Designing a minibinder against a Sphingomonas MPN domain-containing protein

The target is an MPN domain-containing protein from Sphingomonas.

Target sequence: MFQQRAESFLLNGLGPARHFFSGLLAECDPRREHLWVAHLDEQDRCIHLTRFDGGDGEAPLPFREVVADAAVHGSVGIVLAHNHPSGDATPSASDCALTRRLALVGEAMDVALLDHLVLAGSECTSMRSMGLI

Starting binder: MNEIELLRLILKVLLNRYIEEDLKQLIDVMEEEPEFFQEVAGELLYIWEDIKEPIDEEKAKELVEEFKKAVKELYEEAKKRNQ

Computed backbone of the complex, before any changes:
Amino acid sequence: MFQQRAESFLLNGLGPARHFFSGLLAECDPRREHLWVAHLDEQDRCIHLTRFDGGDGEAPLPFREVVADAAVHGSVGIVLAHNHPSGDATPSASDCALTRRLALVGEAMDVALLDHLVLAGSECTSMRSMGLI
Amino acid sequence: MNEIELLRLILKVLLNRYIEEDLKQLIDVMEEEPEFFQEVAGELLYIWEDIKEPIDEEKAKELVEEFKKAVKELYEEAKKRNQ
Repeated sequence: MFQQRAESFLLNGLGPARHFFSGLLAECDPRREHLWVAHLDEQDRCIHLTRFDGGDGEAPLPFREVVADAAVHGSVGIVLAHNHPSGDATPSASDCALTRRLALVGEAMDVALLDHLVLAGSECTSMRSMGLI
Repeated sequence: MNEIELLRLILKVLLNRYIEEDLKQLIDVMEEEPEFFQEVAGELLYIWEDIKEPIDEEKAKELVEEFKKAVKELYEEAKKRNQ
């Protein structure tokens, strides 16, 4: 249900993306860190979605799995999102470094990393809007 | 060759989407620009293997040497198919 519904959404801007991931977070335990990877086609439609959970800590970003999924599904774009249970939507230094690395690898695969959103309560930070990526 | 072009070749091998020419180009870079190859491949392979510690130069060298050996073996196999 969750996976199937999410794979129908059009993610063609910050507003739609914020709405999309806020909806996903509402169905998850907000006290835990979750990271989502949305894979997009040429029309910015979500064609594959994965979630990684941090248990008691930060949600992992399994780089190899994300890259392999992009290749298997023929992704043209990727949007990342994760939440901060603390309520602080400020991206960490490690979040930024890993995102930049994935963006570089994506470029090598002709896959655009469109944005990485940080959700904290009702706040949402776009790394692209902040010039971090 | 720039970093993006080299990353593309390495990823083709890691994803099993290479052709013979990709392997040849990789071998050429390994021989012609060994320090550049070591730096780019080492960092990518370290992340690819999900090694959590900061980059250890000796471990990165091990990963790169294993990768170089694999590429050379694949290239020789590809050449035999064309004989």

All structures and effects on binding described here are computed predictions rather than measurements.

Step 1. The substitutions L7Y/R8V fall in binder helix 1. L7 rests against target L104, while R8 touches target A108, hydrogen-bonds to its backbone and forms a salt bridge with D110. Introducing L7Y/R8V sharply lowers the predicted affinity, and the starting design remains the incumbent. The variant cannot be placed reliably on the target. Tyrosine may be too bulky, and valine lacks arginine's polar group, but their effects cannot be separated.

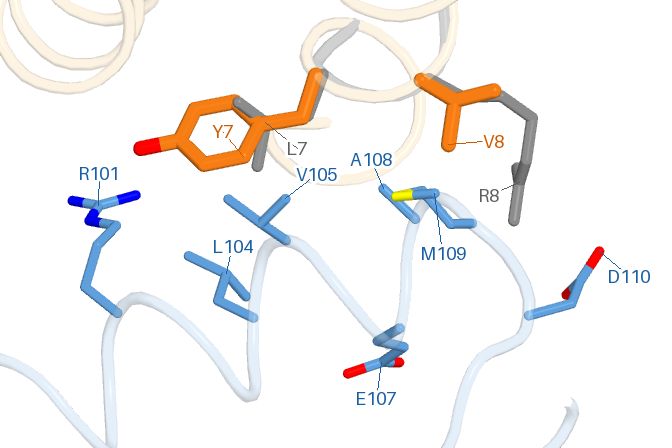
L7Y/R8V near target L104, A108 and D110, with old side chains in gray, new ones in orange and target residues in blue. These views use one predicted model apiece and draw its polar contacts as dashes; the text counts only contacts that most of the models share.

Step 2. In L15A/E49K, binder L15 on helix 1 initially touches target V67 and A71, and binder E49 on helix 3 pairs with target R64. With these substitutions, the modelled hold on the target loosens greatly, and neither is kept. No dependable binding geometry emerges. Plausibly, alanine gives up hydrophobic contact while lysine turns attraction to R64 into repulsion.

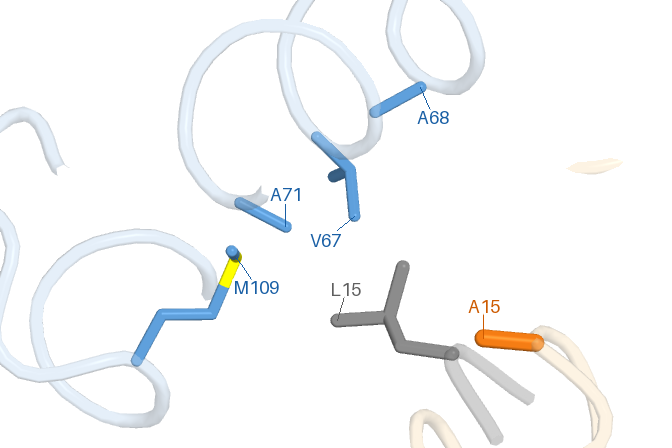
L15A beside target V67, A68, A71 and M109.

Step 3. L15I/I47Y alters the same leucine along with I47 of helix 3, which lies against target F63 and R101. With this pair, predicted binding holds about steady, so the incumbent stays. I15 only grazes target V67, whereas Y47 keeps its partners and adds target L98. A gain may offset a loss, or both changes may matter little.

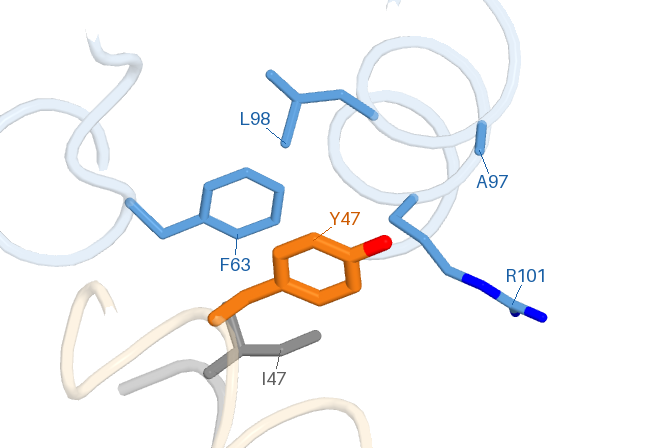
I47Y among target F63, A97, L98 and R101.

Step 4. I51S replaces a binder loop residue that has no consistent contact with the target. Introducing it raises the computed affinity, and the variant becomes the incumbent. S51 hydrogen-bonds to the backbone of target L61 and F63. The likely advantage is that a small hydroxyl-bearing side chain can satisfy exposed main-chain groups, which isoleucine's hydrocarbon cannot do.

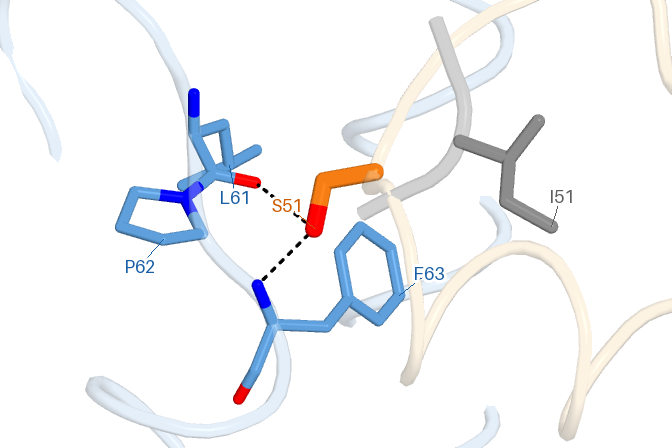
I51S next to target L61, P62 and F63.

Step 5. R8W changes the helix 1 arginine, which in the incumbent touches target A108 and bonds to its backbone. With R8W, the predicted hold is essentially unchanged, and arginine stays. W8 lies against target A108 and M109; binder L11 also reaches M109, and binder W48 gains a backbone hydrogen bond with target R64. These additions may compensate for the lost bond to A108.

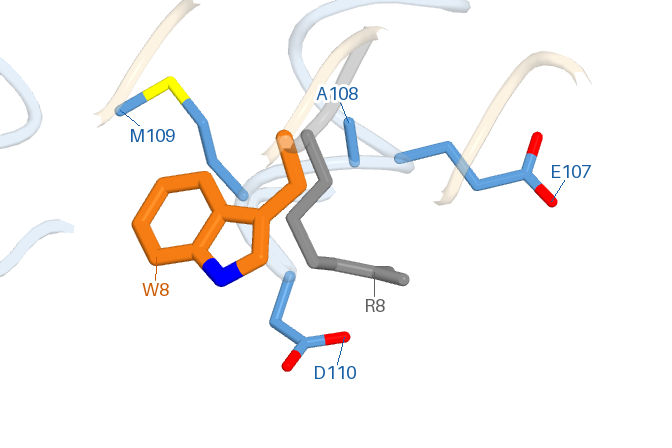
R8W beside target E107, A108, M109 and D110.

Step 6. E3A/W48Q replaces E3 of helix 1, which only brushes target L104, and W48 of helix 3, which lies against target R64 and V67. With both, modelled binding weakens severely, and the incumbent stands. The variant has no well-defined placement. Losing the large aromatic surface seems the likelier cause, although this step does not isolate it.

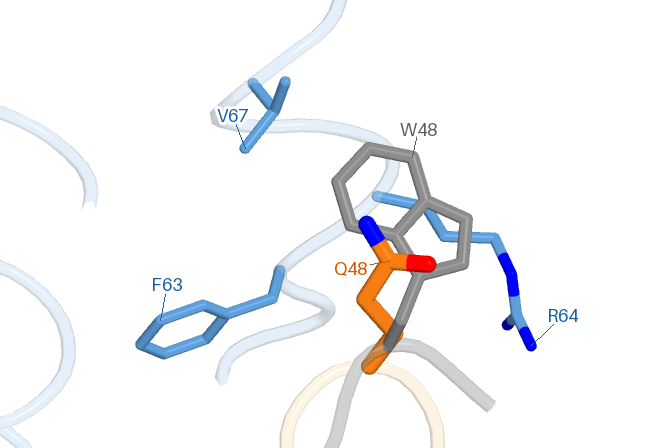
W48Q near target F63, R64 and V67.

Step 7. I4F/L44F puts phenylalanine into helices 1 and 3. Binder I4 sits against target L104, E107 and A108, while binder L44 scarcely reaches target V105. Introducing the pair greatly lowers the expected affinity, so it is dropped. The prediction settles on no trustworthy complex. One or both rigid rings may fit poorly, but there are no contacts to show which.

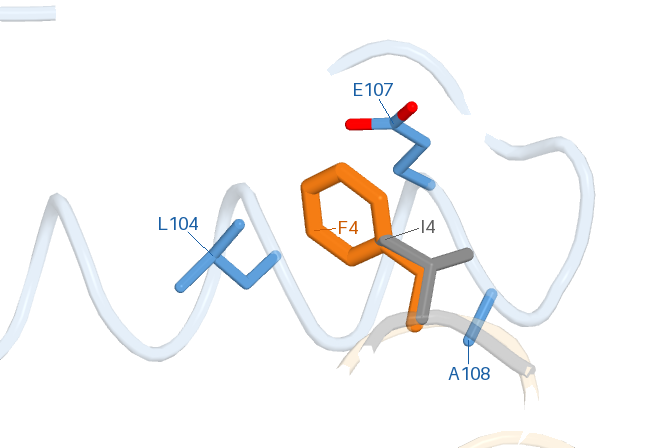
I4F beside target L104, E107 and A108.

Step 8. L15V/S51W changes the leucine touching target V67 and the loop serine bonded to the backbone of target L61 and F63. With these, the computed hold loosens markedly, and the incumbent is retained. V15 hardly meets V67, W51 finds no lasting partner, and binder R17 loses its packing and hydrogen bond with target A71. Loss of the serine's bonds is a plausible cause given step 4, though the shorter valine may contribute.

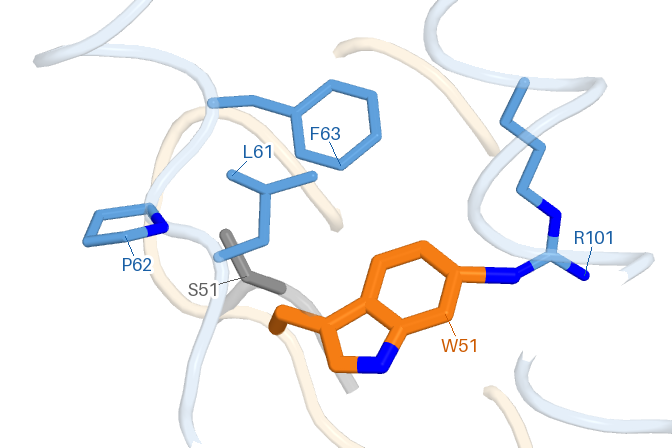
S51W near target L61, P62, F63 and R101.

Step 9. E3W/R8W places tryptophans on helix 1, where E3 skims target L104 and R8 engages target A108. With the pair, predicted binding weakens greatly, and neither is adopted. No reliable arrangement is found. Because R8W alone is tolerated in step 5, suspicion falls on W3 or on the combined bulk of the two rings.

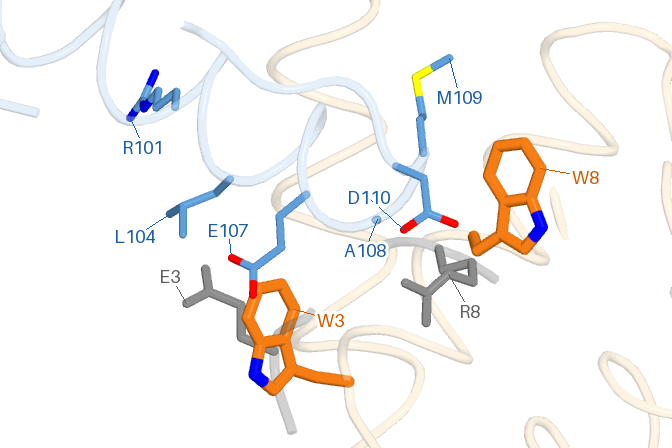
E3W/R8W alongside target R101, L104, A108 and M109.

Step 10. D50N/E53Y alters D50 of helix 3, which has no regular target partner, and loop residue E53, which touches target L98. Introducing the pair raises the predicted affinity, and both join S51 in the incumbent. Y53 lies against target A97 and L98, while N50 still lacks a partner. The ring probably covers this nonpolar patch better than glutamate does, but the removal of negative charge at either position could also count.

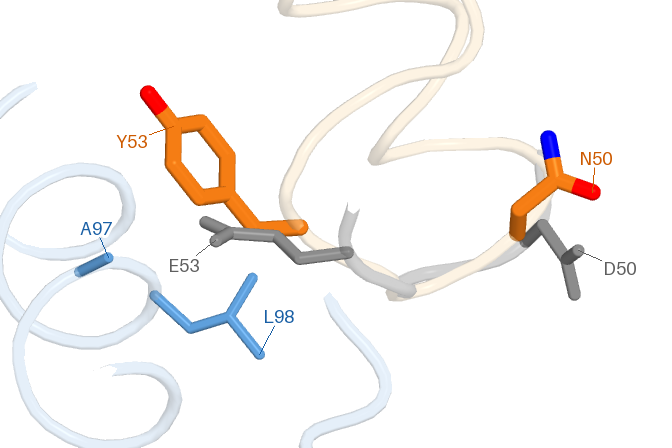
D50N/E53Y with target A97 and L98.

Step 11. K59I changes a helix 4 lysine that makes no persistent target contact. With K59I, the modelled hold is much the same, and lysine remains. I59 likewise stays clear of the target, which probably explains the result. Binder R17 loses its hydrogen bond to the backbone of target A71 at no evident cost.

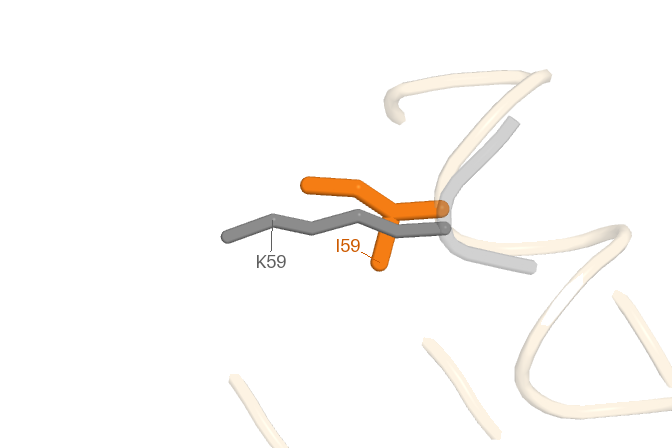
K59I, with no target residue close enough to be drawn.

Step 12. E43D/K72R preserves both charges. Binder E43 on helix 3 packs and forms a salt bridge with target R101, while binder K72 on helix 4 lies outside the interface. With these substitutions, computed binding holds roughly steady, and neither is carried forward. D43 keeps both interactions and R72 makes none, suggesting that the flexible target arginine accommodates a shorter acid.

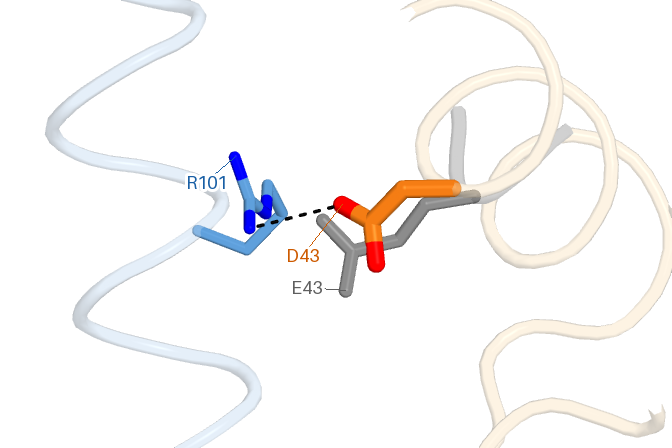
E43D beside target R101.

Step 13. Q38N shortens a helix 3 side chain that has no stable target contact. Introducing it keeps the expected affinity about level, leaving the incumbent in place. N38 does not engage the target either, so this conservative exchange presumably has little to disturb.

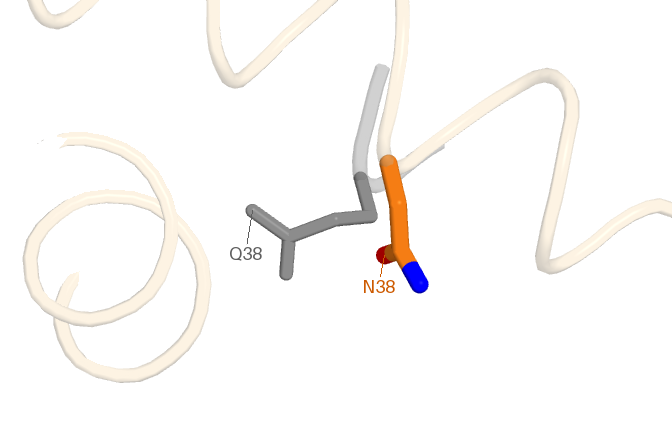
Q38N, with no target residue within drawing distance.

Step 14. L44Y/A78V replaces L44 of helix 3, in marginal contact with target V105, and A78 of helix 4, outside the interface. With this pair, the predicted hold tightens, and both enter the incumbent. Y44 rests on target R101 and V105, while V78 has no partner. Binder L7 gains target V105 and A108, and binder W48 gains target F63; binder L15 and R17 lose target A68 and A71, respectively. Tyrosine probably fills space that leucine leaves open, though it is not tested alone. A ring evidently can fit here, so step 7 may reflect I4F or the missing hydroxyl of F44.

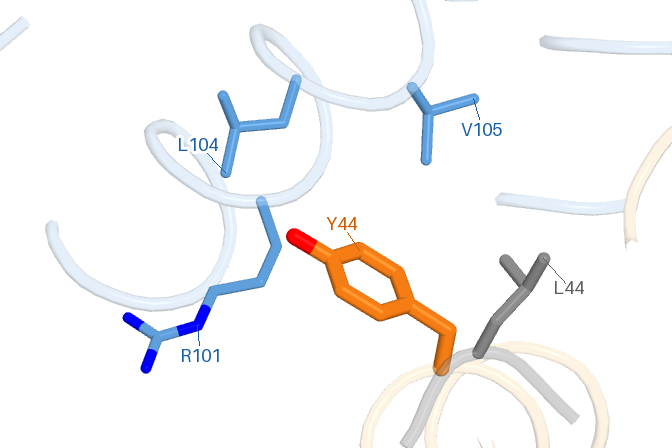
L44Y among target R101, L104 and V105.

Step 15. W48F shrinks the helix 3 ring that now meets target F63, R64 and V67. With W48F, modelled binding stays about the same, and tryptophan is retained. F48 keeps those partners and adds target V105, while binder L15 reaches target A71. Together with step 6, this suggests that aromatic surface matters more here than tryptophan itself.

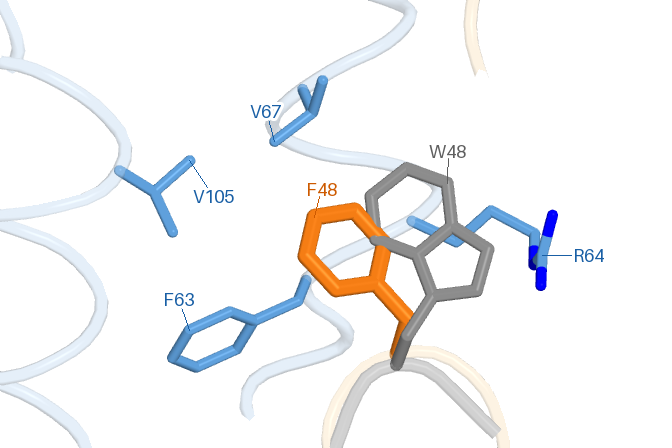
W48F among target F63, R64, V67 and V105.

Step 16. R8I/E43Q removes the charges from binder R8, which touches and hydrogen-bonds to target A108, and binder E43, which pairs with target R101. Introducing both steeply lowers the computed affinity, and the incumbent stands. The binder's position becomes uncertain. Glutamine cannot form the salt bridge, and beta-branched isoleucine may lack the reach of arginine or tryptophan; either could be responsible.

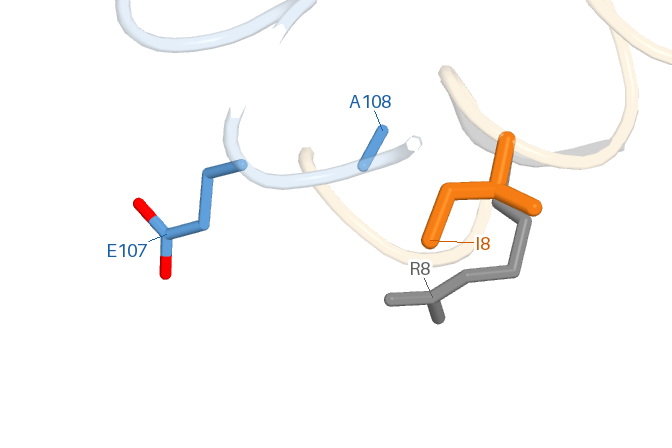
R8I next to target E107 and A108.

Step 17. L7F enlarges the helix 1 leucine lying against target L104, V105 and A108. With L7F, the expected hold loosens greatly, so leucine stays. F7 touches target R101 and L104 but not V105 or A108. Binder I4 also loses A108, and binder Y53 gives up its packing and hydrogen bond with R101 while coming to rest on target S94. The ring seems to disturb the surrounding fit, as tyrosine may in step 1.

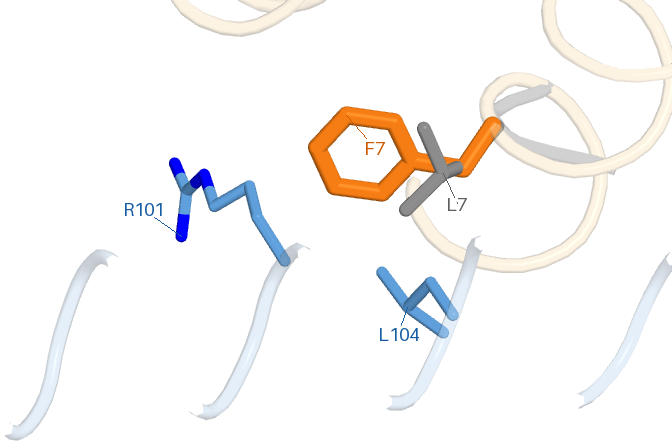
L7F beside target R101 and L104.

Step 18. E43A/Y53N changes binder residues that share target R101. E43 forms the salt bridge, while Y53 covers target A97, L98 and R101, hydrogen-bonds to R101 and makes a backbone hydrogen bond with S94. With this pair, predicted binding weakens sharply, and neither is kept. A43 only grazes R101, and N53 retains just L98. Stripping the contacts around R101 is the likely cause, with each substitution's share unknown.

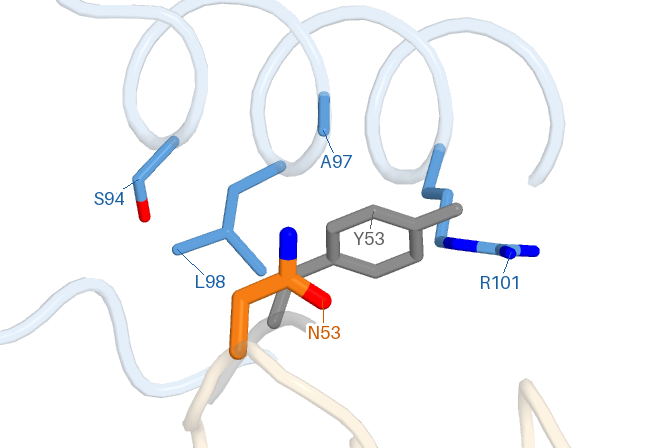
Y53N near target S94, A97, L98 and R101.

The best design overall is the incumbent from step 14, carrying L44Y/D50N/I51S/E53Y/A78V. It is predicted to bind far better than the starting design, and its interface is modelled with confidence.

Final binder: MNEIELLRLILKVLLNRYIEEDLKQLIDVMEEEPEFFQEVAGEYLYIWENSKYPIDEEKAKELVEEFKKAVKELYEEVKKRNQ

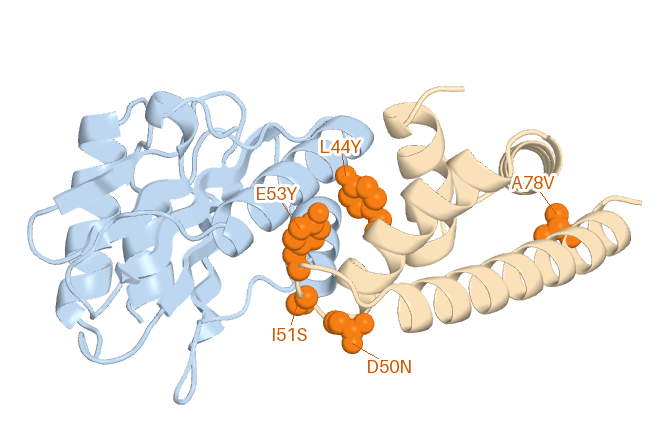
The whole final complex, with the target in pale blue, the binder in pale orange and side chains that differ from the start as orange spheres.

The predictions favor a binder that lays aliphatic side chains along the target helix bearing L104, V105 and A108. Binder I4, L7 and L11 serve this purpose, with L15 reaching target V67. Position 8 accepts arginine, which bonds to the backbone of target A108, or tryptophan, which offers broader packing. On helix 3, the favored arrangement has I47 against target F63, L98 and R101, tryptophan or phenylalanine at 48, and the acidic E49 opposite target R64.

Around target R101, the predictions favor an acid at binder position 43, either glutamate or aspartate, and tyrosines at 44 and 53, although each tyrosine arrives with a second substitution. Serine at 51 helps predicted binding on its own, but its backbone bonds are not among the final design's consistent contacts. The changes tried at 38, 59 and 72, outside the interface, make little difference.

The clearest thing to avoid is an aromatic ring at binder position 7. Paired substitutions give less certain warnings against large rings at 3, 4 and 51, beta-branched residues at 8, smaller side chains at 15, neutralizing 43, reversing the charge at 49, and exchanging the aromatics at 48 or 53 for polar amides.